# Mutations in an antibody Fv designed against a predicted transcriptional regulator from Thermoleophilaceae

Target, a predicted transcriptional regulator from Thermoleophilaceae (possibly a single domain of it): MAAPKKELDFSGELQNAVMAAVWELGEAKVDDVRNLLPRRRRPAYNTVQTVMNRLVERGLLKRTRQGNAYVYSAKLAEAEYLARTIQTRLAGASPSARRAVLVNLVGELESDDLDELARYANRIRRARGKAGS

Starting Fv, with the heavy (H:) and light (L:) chains each numbered sequentially and distinguished by these prefixes from the unprefixed target: VH: DVQLQESGPSLVKPSQTLSLTCSVTGDSITNGDWSWIRKFPGNRLEYMGYVSDDGKAYYNPSLKSRISITRDTSKNQYYLDLNSVTTEDTATYYCANNGLAYWGQGTLVTVSA VL: DIVLTQSPATLSVTPGNSVSLSCRASQSVNVFLHWYQQKSHESPRLLIKYAKILDSGIPSRFRGRGRGTRFRLSINSVETEDFGMYFCQQSISSPTTFGGGTKLEIK

Computed backbone of the complex, before any changes:
């Protein structure tokens, strides 16, 4: 028989909320994270602790012991986490879908950001051409 | 939704033990840590200690070994015992969750001969 | 222990005016500083958690700011129900400690 699936109470929604709380606080105990969750549907201590420990196993959080409790901090800054998530999604997409998404995102940039991105893209192209020579 | 209520004597003689009960409704005391805080005349607040979700207690070093915080999960209550009291222990005693978001109404305990 | 020093000790204000209360920590508490209101014959009420986050149900005229050792609680357009004691509390280091309080009273 197939083994039970991973507990669904650790949905991406709860994991995202935990990561957001740790980034907001810098470092946090389990109850600090719980204090930032909505009171109406606040998960039990053990549920949040299980999610936070799984995030340590996945390399997204680290923990250290301080006195009687573990203190958790993020191994990645929020921008780095988002970039990895985006890169993973793009890597799994077809080449045409990937280009379409990138074109759409670039089209929403302000003029100053677009100019900066264009200059950076040209640097990358030149660097790749030199590596080939 | 979580409610806490202190109960116990309002007068205690010096050298005796001050004993208070906190009754918790709206949540199980196994779902977090539960604290005692006191407020002295003159508006000074002192955090006394807490009992954790696994039943272990942790105390403010200023109270040394005079303090004991225990619980009874079947009654959903936790307790404060403060030994060898003096008049300087006269205060309003509050129970609260450890995040200090939910507080009892407080009970004034006077230590007097 | 981390000492929290609140100033001023007493602040007199006419309803409708704005005020700012100060809390200074003897060492960094990062964002682990919280604000409480206590009216006469009531228990403390959490207002602001983690320096700037309003607790549920707290009116938006309350605002917290600060990080490290210097913190402020602002009340925009004070209302008659706002008079009472205000305490700051740190939760970064055991034992948790409170400031000495600021009394907000009617002018």
């Amino acid at each position: 028989m197939a083994a039970p699936k991973k507990e669904l109470d650790f949905s991406g929604e709860l994991q995202n909320a935990v990561m957001a709380a740790v980034w907001e606080l810098g470092e946090a105990k389990v109850d600090d994270v719980r204090n930032l969750l909505p009171r109406r549907r606040r998960p039990a201590y053990n549920t949040v602790q299980t999610v936070m420990n799984r995030l340590v196993e996945r390399g997204l959080l680290k923990r250290t012991r301080q006195g009687n409790a573990y203190v958790y901090s993020a191994k990645l800054a929020e921008a780095e986490y988002l970039a990895r998530t985006i890169q993973t999604r793009l890597a799994g997409a077809s080449p045409s879908a990937r280009r379409a998404v990138l074109v759409n995102l670039v089209g929403e940039l302000e003029s100053d950001d677009l100019d900066e991105l264009a200059r950076y893209a040209n640097r990358i192209r030149r660097a790749r051409g030199k590596a080939g020579s | 939704d979580v409610q806490l209520q202190e109960s116990g004597p309002s007068l205690v003689k010096p050298s005796q033990t001050l004993s208070l009960t906190c009754s918790v409704t709206g949540d199980s005391i196994t779902n977090g840590d539960w604290s005692w805080i006191r407020k002295f005349p003159g508006n000074r607040l002192e955090y006394m200690g807490y009992v954790s979700d696994d039943g272990k207690a942790y105390y403010n070093p200023s109270l040394k070994s005079r303090i004991s915080i225990t619980r009874d999960t079947s009654k959903n209550q936790y307790y404060l015992d403060l030994n060898s009291v003096t008049t300087e222990d006269t205060a309003t005693y509050y129970c609260a969750n450890n995040g200090l978001a939910y507080w009892g109404q407080g009970t004034l305990v006077t230590v007097s001969a | 222990d981390i000492v929290l020093t609140q100033s001023p000790a007493t602040l007199s204000v006419t309803p409708g005016n704005s005020v700012s209360l100060s809390c200074r920590a003897s060492q960094s508490v990062n964002v682990f500083l919280h604000w409480y209101q206590q009216k006469s014959h009531e228990s403390p009420r959490l207002l602001i958690k983690y320096a700037k986050i309003l607790d549920s149900g707290i009116p938006s005229r309350f605002r917290g700011r600060g990080r490290g050792t210097r913190f402020r609680l602002s009340i925009n357009s004070v209302e008659t129900e706002d008079f009472g004691m205000y305490f700051c509390q740190q939760s970064i280091s055991s034992p948790t400690t409170f400031g000495g309080g600021t009394k907000l009273e009617i002018k």

No binding was measured; all structures and outcomes described here are computed predictions.

## Trial 1: serine in place of L:Asn30

In a word, the predicted effect of serine in place of L:Asn30 is detrimental, and strongly so. This CDR-L1 asparagine has no persistent contact with the target in the starting design, and the variant cannot be placed on the target with confidence. The contacts therefore do not explain the result. The starting design remains the parent sequence.

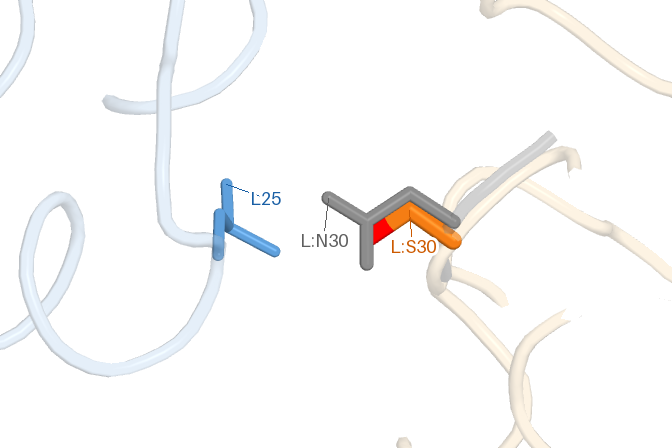
Serine in place of L:Asn30 is shown with target Leu25, with the old side chain in gray, the new one in orange and the target in blue. These views use one predicted model apiece and draw its polar contacts as dashes; the text follows the consensus of the predictions, so the two can differ.

## Trial 2: phenylalanine in place of L:Tyr50

When phenylalanine is put in place of L:Tyr50, predicted affinity for the target falls sharply. The CDR-L2 tyrosine lies against Leu25, Asp32, Asn35 and Leu36, all in target helices, and forms hydrogen bonds with Asp32 and Asn35. Phenylalanine retains the ring but lacks the hydroxyl, and the variant has no reliable modelled binding position. The hydroxyl probably helps fix the ring on this partly polar surface. Tyrosine is retained.

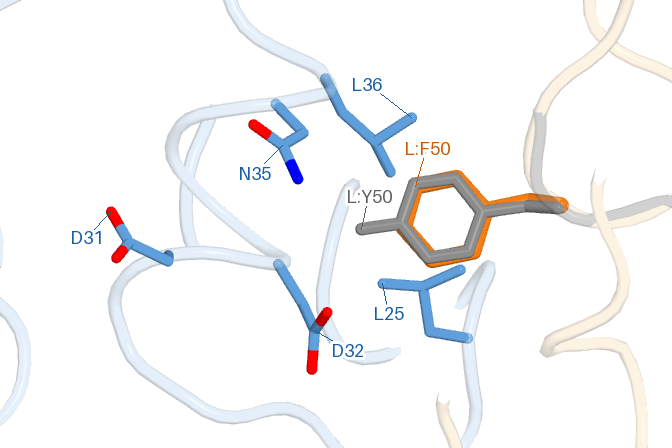
Phenylalanine in place of L:Tyr50 is overlaid on the earlier design's pose, with target Leu25, Asp31, Asp32, Asn35 and Leu36.

## Trial 3: histidine in place of H:Asp33

Computationally, the binder carrying histidine in place of H:Asp33 binds far more favorably than the parent sequence. The original CDR-H1 aspartate sits close to target Asp31, bringing negative charges together. Histidine, which is mostly uncharged at neutral pH, only grazes Asp31 and Tyr45.

Elsewhere, H:Asn98 now rests against Asp31 and hydrogen-bonds to it, and H:Tyr50 gains a hydrogen bond to Asn68. Since the histidine itself makes little contact, the benefit probably comes from relieving repulsion and letting the heavy chain settle onto the target. This variant becomes the parent sequence.

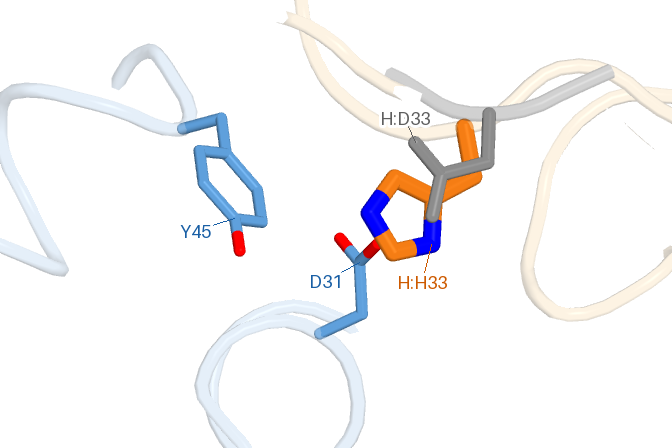
Histidine in place of H:Asp33 is shown with target Asp31 and Tyr45.

## Trial 4: serine in place of H:Asn98 and glutamate in place of H:Ala101

Next to the parent sequence, the variant with serine in place of H:Asn98 and glutamate in place of H:Ala101 is predicted to bind better. Both positions are in CDR-H3. Alanine scarcely reaches Arg39, whereas glutamate lies against it and forms salt bridges with Arg39 and Arg42, in a basic loop of the target.

The smaller serine gives up the asparagine's packing and hydrogen bond to Asp31, keeping only slight contact with Asp31 and Asn35, while H:His33 acquires a hydrogen bond to Asp31. Charge pairing is a plausible source of the gain, but neither mutation is tested alone. Both are carried forward.

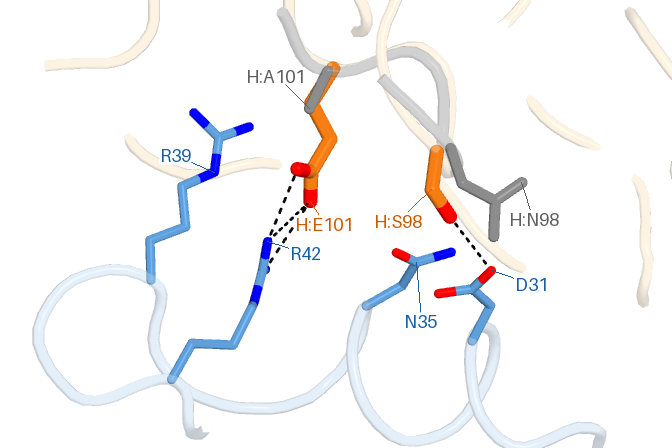
Serine in place of H:Asn98 and glutamate in place of H:Ala101 are shown with target Asp31, Asn35, Arg39 and Arg42.

## Trial 5: tyrosine in place of H:Gly99

Applied to the parent sequence, tyrosine in place of H:Gly99 disfavors binding in the model. This CDR-H3 glycine has only marginal contact with Asn35, while tyrosine packs against Asp31, Asn35 and Arg42. The added contact does not explain the decline. One possibility is that the loop needs the small size or backbone freedom of glycine to fit over the target helix. Glycine stays.

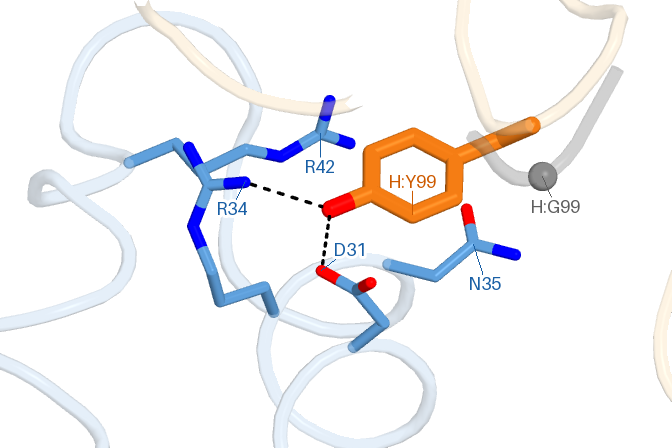
Tyrosine in place of H:Gly99 is shown with target Asp31, Arg34, Asn35 and Arg42.

## Trial 6: tryptophan in place of L:Tyr50

Summed up briefly, the computed effect of tryptophan in place of L:Tyr50 is a large loss. The indole covers the same residues as tyrosine (Leu25, Asp32, Asn35 and Leu36), but the hydrogen bonds to Asp32 and Asn35 disappear. New packing between H:Asn31 and Arg34 does not compensate. Together with the phenylalanine result, this suggests that the site needs a well-placed hydroxyl as well as an aromatic ring. The mutation is not kept.

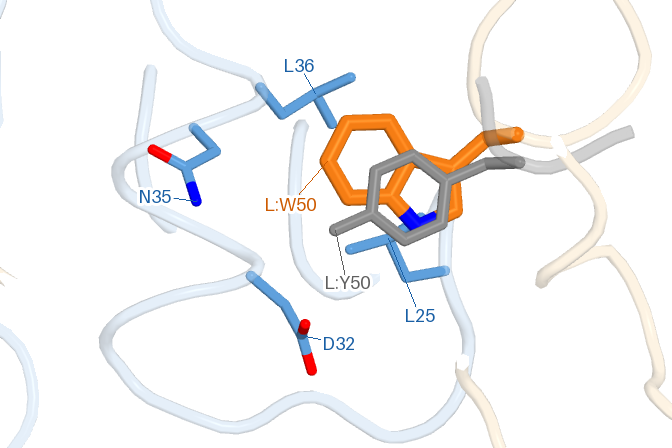
Tryptophan in place of L:Tyr50 is shown with target Leu25, Asp32, Asn35 and Leu36.

## Trial 7: leucine in place of L:Asp55

When leucine is introduced in place of L:Asp55, modelled affinity falls. The CDR-L2 aspartate forms a salt bridge with Arg39, whereas leucine has no charge to offer and makes no lasting contact. Packing is also lost between H:Glu101 and Arg39, and between L:Tyr50 and Asn35. The aspartate may thus help hold the flexible arginine where neighboring binder residues can engage it. The parent sequence is unchanged.

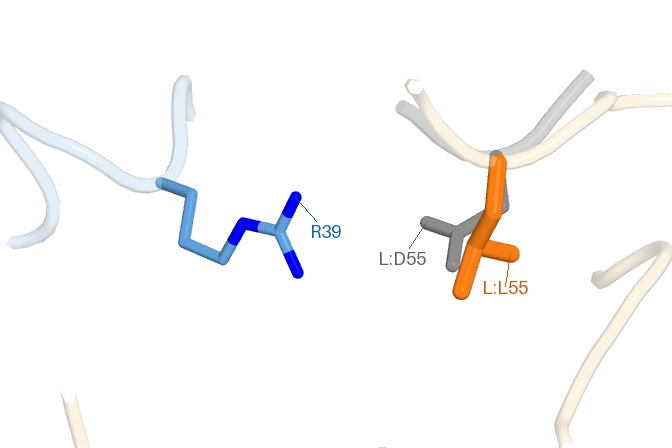
Leucine in place of L:Asp55 is shown with target Arg39.

## Trial 8: leucine in place of H:Asp53

By computation, the binder carrying leucine in place of H:Asp53 compares unfavorably with the parent sequence. Aspartate and leucine both rest against Tyr45 from this CDR-H2 position, so the contacts give no clear reason for the difference. A polar side chain may be better suited to this spot, even beside an aromatic ring. Leucine is not adopted.

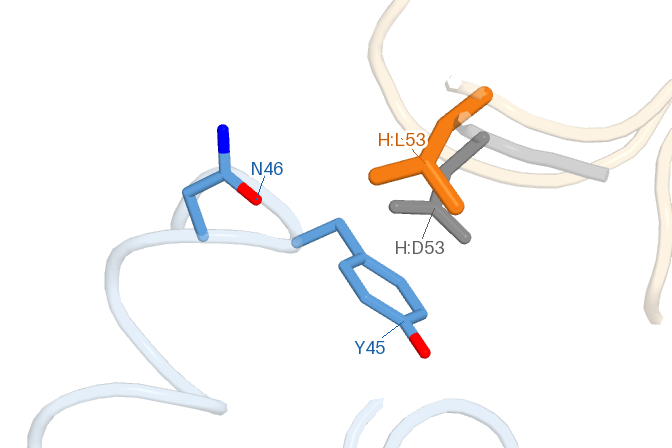
Leucine in place of H:Asp53 is shown with target Tyr45 and Asn46.

## Trial 9: serine in place of L:Asn30

Next to the current parent sequence, the variant with serine in place of L:Asn30 is expected to bind about equally well. Asparagine now brushes Leu25, and serine loses that slight contact at no evident cost. The same mutation brings a large predicted loss in trial 1, so its effect appears to depend on the background. The intervening heavy-chain mutations may make the complex more tolerant of it. Asparagine is retained.

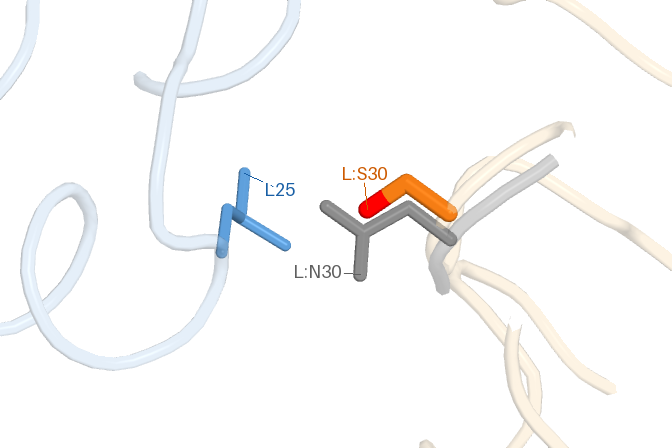
Serine in place of L:Asn30 is shown with target Leu25.

## Trial 10: glycine in place of H:Tyr58

Applied to the parent sequence, glycine in place of H:Tyr58 is roughly neutral for predicted binding. The CDR-H2 tyrosine leans on Asn68 in a target loop, and glycine makes no stable contact. Removing the whole ring has little effect, which suggests that this packing contributes little. The parent sequence keeps its tyrosine.

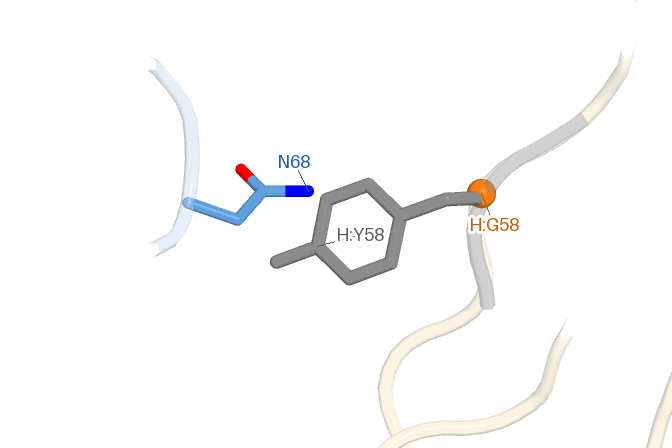
Glycine in place of H:Tyr58 is shown with target Asn68.

## Trial 11: aspartate in place of H:Ser98, leucine in place of L:Phe32 and leucine in place of L:Ile53

Taken together, aspartate in place of H:Ser98 and leucines in place of L:Phe32 and L:Ile53 are predicted to be much worse. Where serine lightly meets Asp31 and Asn35, aspartate forms a salt bridge with Arg34 but also brings a negative charge close to Asp31. This recreates the kind of repulsion removed in trial 3.

In CDR-L1, the packing of L:Phe32 against Asp32 dwindles to a light touch. In CDR-L2, L:Ile53 packs against Glu24, whereas its replacement only skims Glu24 and Leu36. Repulsion and looser packing could both contribute, and their effects cannot be separated. None of the mutations is kept.

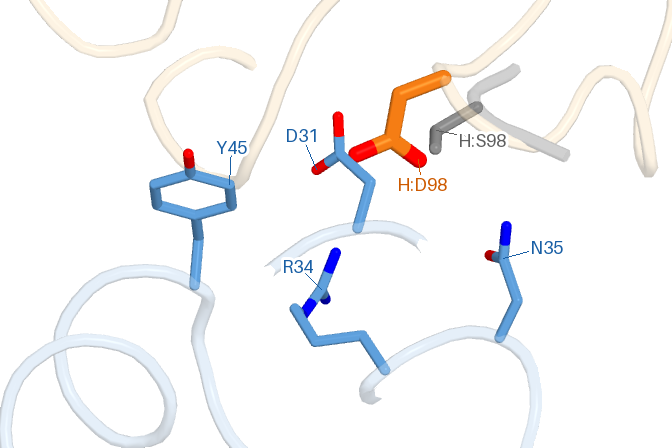
Aspartate in place of H:Ser98 is shown with target Asp31, Arg34, Asn35 and Tyr45.

## Trial 12: leucine in place of H:Gly99 and histidine in place of L:Tyr50

With leucine in place of H:Gly99 and histidine in place of L:Tyr50, predicted affinity drops steeply. Leucine adds packing against Asp31 and Asn35. Histidine still lies against Leu25, Asp32 and Leu36 and hydrogen-bonds to Asn35, but loses the tyrosine's packing with Asn35 and its hydrogen bond to Asp32.

The changes extend across the interface. L:Lys49 gains packing with Asn35, as does L:Ile53 with Leu36, but L:Val31 no longer packs against Leu25. The hydrogen bonds from H:His33 to Asp31 and from H:Tyr102 to Arg39 are also lost. Both mutated positions fare poorly when changed singly, so either may be responsible. The parent sequence stands.

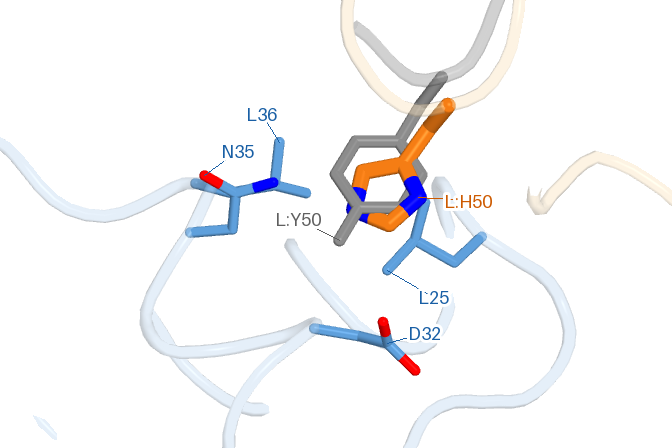
Histidine in place of L:Tyr50 is shown with target Leu25, Asp32, Asn35 and Leu36.

## Trial 13: leucine in place of H:Tyr102, lysine in place of L:Phe32 and asparagine in place of L:Asp55

Computationally, the binder carrying leucine in place of H:Tyr102, lysine in place of L:Phe32 and asparagine in place of L:Asp55 binds less favorably than the parent sequence. Lysine exchanges ring packing against Asp32 for a salt bridge with it and a hydrogen bond to the Glu27 backbone.

Arg39, however, loses support. In CDR-H3, leucine preserves the tyrosine's packing against it but cannot supply the hydrogen bond. Uncharged asparagine forfeits the salt bridge of L:Asp55, and H:Glu101 again stops packing against the arginine. The resemblance to trial 7 points to a weakened Arg39 site, although no mutation is isolated. All are discarded.

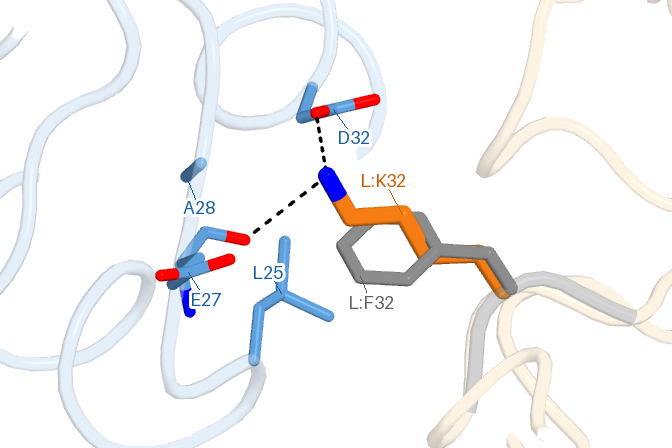
Lysine in place of L:Phe32 is shown with target Leu25, Glu27, Ala28 and Asp32.

## Trial 14: valine in place of H:Tyr58, histidine in place of H:Gly99 and tyrosine in place of H:Glu101

Next to the parent sequence, the variant with valine in place of H:Tyr58, histidine in place of H:Gly99 and tyrosine in place of H:Glu101 is predicted to bind worse. Valine keeps only faint contact with Asn68, which trial 10 suggests matters little. Histidine hydrogen-bonds to Arg42 and to the side chain and backbone of Asp31, and packs against Arg34 and Asn35. The new tyrosine packs against Arg39 and hydrogen-bonds to it, but the glutamate's salt bridges with Arg39 and Arg42 are gone.

L:Lys49 now sits near the similarly charged Arg39. As in trial 12, which also replaces H:Gly99, the H:His33 and H:Tyr102 hydrogen bonds and the L:Val31 packing are lost. Bulk at this position may displace neighboring contacts, and the missing negative charge may add to the cost. The variant is not carried forward.

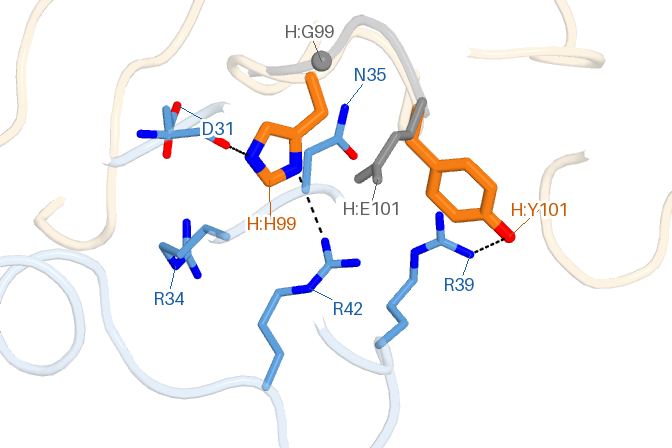
Histidine in place of H:Gly99 and tyrosine in place of H:Glu101 are shown with target Asp31, Arg34, Asn35, Arg39 and Arg42.

## Trial 15: arginine in place of H:Asn31, histidine in place of H:Asp53 and histidine in place of L:Phe32

Applied to the parent sequence, arginine in place of H:Asn31 with histidines in place of H:Asp53 and L:Phe32 favors binding in the model. The CDR-H1 asparagine packs against Ala44 and hydrogen-bonds to the Tyr45 backbone. Arginine keeps the Ala44 packing and bonds to the Tyr45 backbone through its own backbone. It adds a salt bridge with Glu7, a hydrogen bond to the Arg42 backbone and one from its backbone to Arg34, although its positive charge lies near that of Arg34.

Each histidine combines a flat ring with polar nitrogens. H:His53 maintains packing against Tyr45 and adds a hydrogen bond to Asn46, while L:His32 maintains packing against Asp32 and adds one to the Glu27 backbone. H:His33 also now packs against Tyr45. The gain plausibly reflects new polar bonds made without sacrificing packing, but it cannot be assigned to any one mutation. All are adopted.

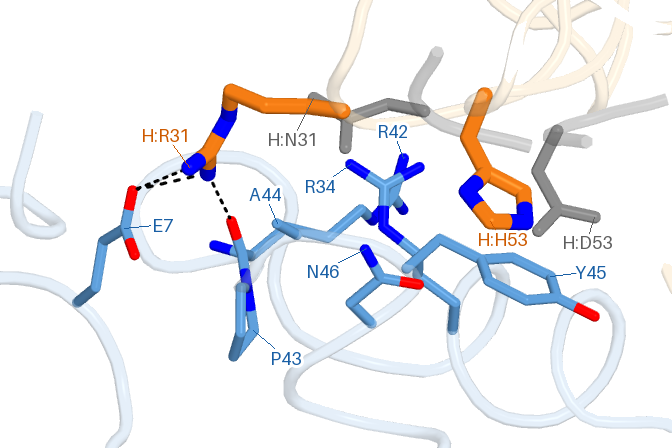
Arginine in place of H:Asn31 and histidine in place of H:Asp53 are shown with target Glu7, Arg34, Arg42, Pro43, Ala44, Tyr45 and Asn46.

## The resulting design

The best design overall is the trial 15 variant, which combines H:Arg31, H:His33, H:His53, H:Ser98, H:Glu101 and L:His32. It is predicted to bind far better than the starting design, and its interface is modelled with confidence.

Final Fv sequence: VH: DVQLQESGPSLVKPSQTLSLTCSVTGDSITRGHWSWIRKFPGNRLEYMGYVSHDGKAYYNPSLKSRISITRDTSKNQYYLDLNSVTTEDTATYYCANSGLEYWGQGTLVTVSA VL: DIVLTQSPATLSVTPGNSVSLSCRASQSVNVHLHWYQQKSHESPRLLIKYAKILDSGIPSRFRGRGRGTRFRLSINSVETEDFGMYFCQQSISSPTTFGGGTKLEIK

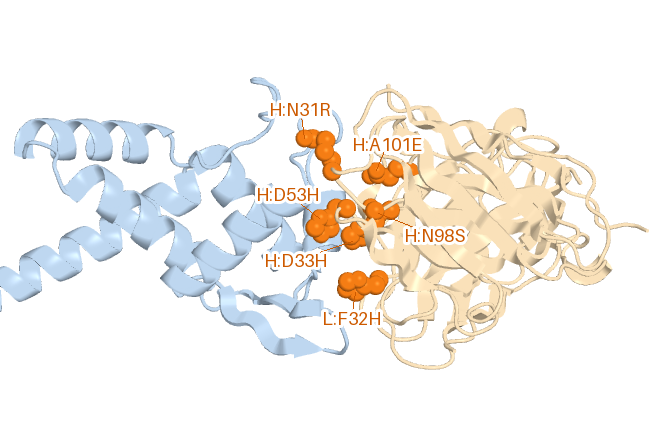
The whole final complex is shown with the target in pale blue, the binder in pale orange and the side chains that differ from the start as orange spheres.

## What the predictions favor for this target

On the helical surface formed by Leu25, Asp32, Asn35 and Leu36, the predictions favor L:Tyr50, apparently for both its ring and its hydroxyl. In the final model it is flanked by L:Val31 against Leu25, L:His32 against Asp32, and L:Ile53 and L:Lys52 at Glu24, the lysine forming a salt bridge. Framework residue L:Lys49 hydrogen-bonds to the Asn35 backbone.

The basic loop containing Arg39 and Arg42 favors acidic partners, supplied by L:Asp55 and H:Glu101, with H:Tyr102 packing alongside. Nearby Asp31 instead favors neutral polar residues, such as H:His33, which ends up packed against it, and H:Ser98, which hydrogen-bonds to it. Around Glu7 and the stretch from Arg42 to Asn46, the long basic H:Arg31 and the polar ring of H:His53 are favored as part of a combination with L:His32. The packing of H:Tyr58 against Asn68 appears dispensable.

The predictions argue against replacing L:Tyr50 even with another aromatic residue, placing an acid beside Asp31, or removing the acids that face Arg39. They also disfavor leucine in place of H:Asp53 and bulky side chains in place of H:Gly99, where every variant tried adds contacts yet is predicted to bind less well.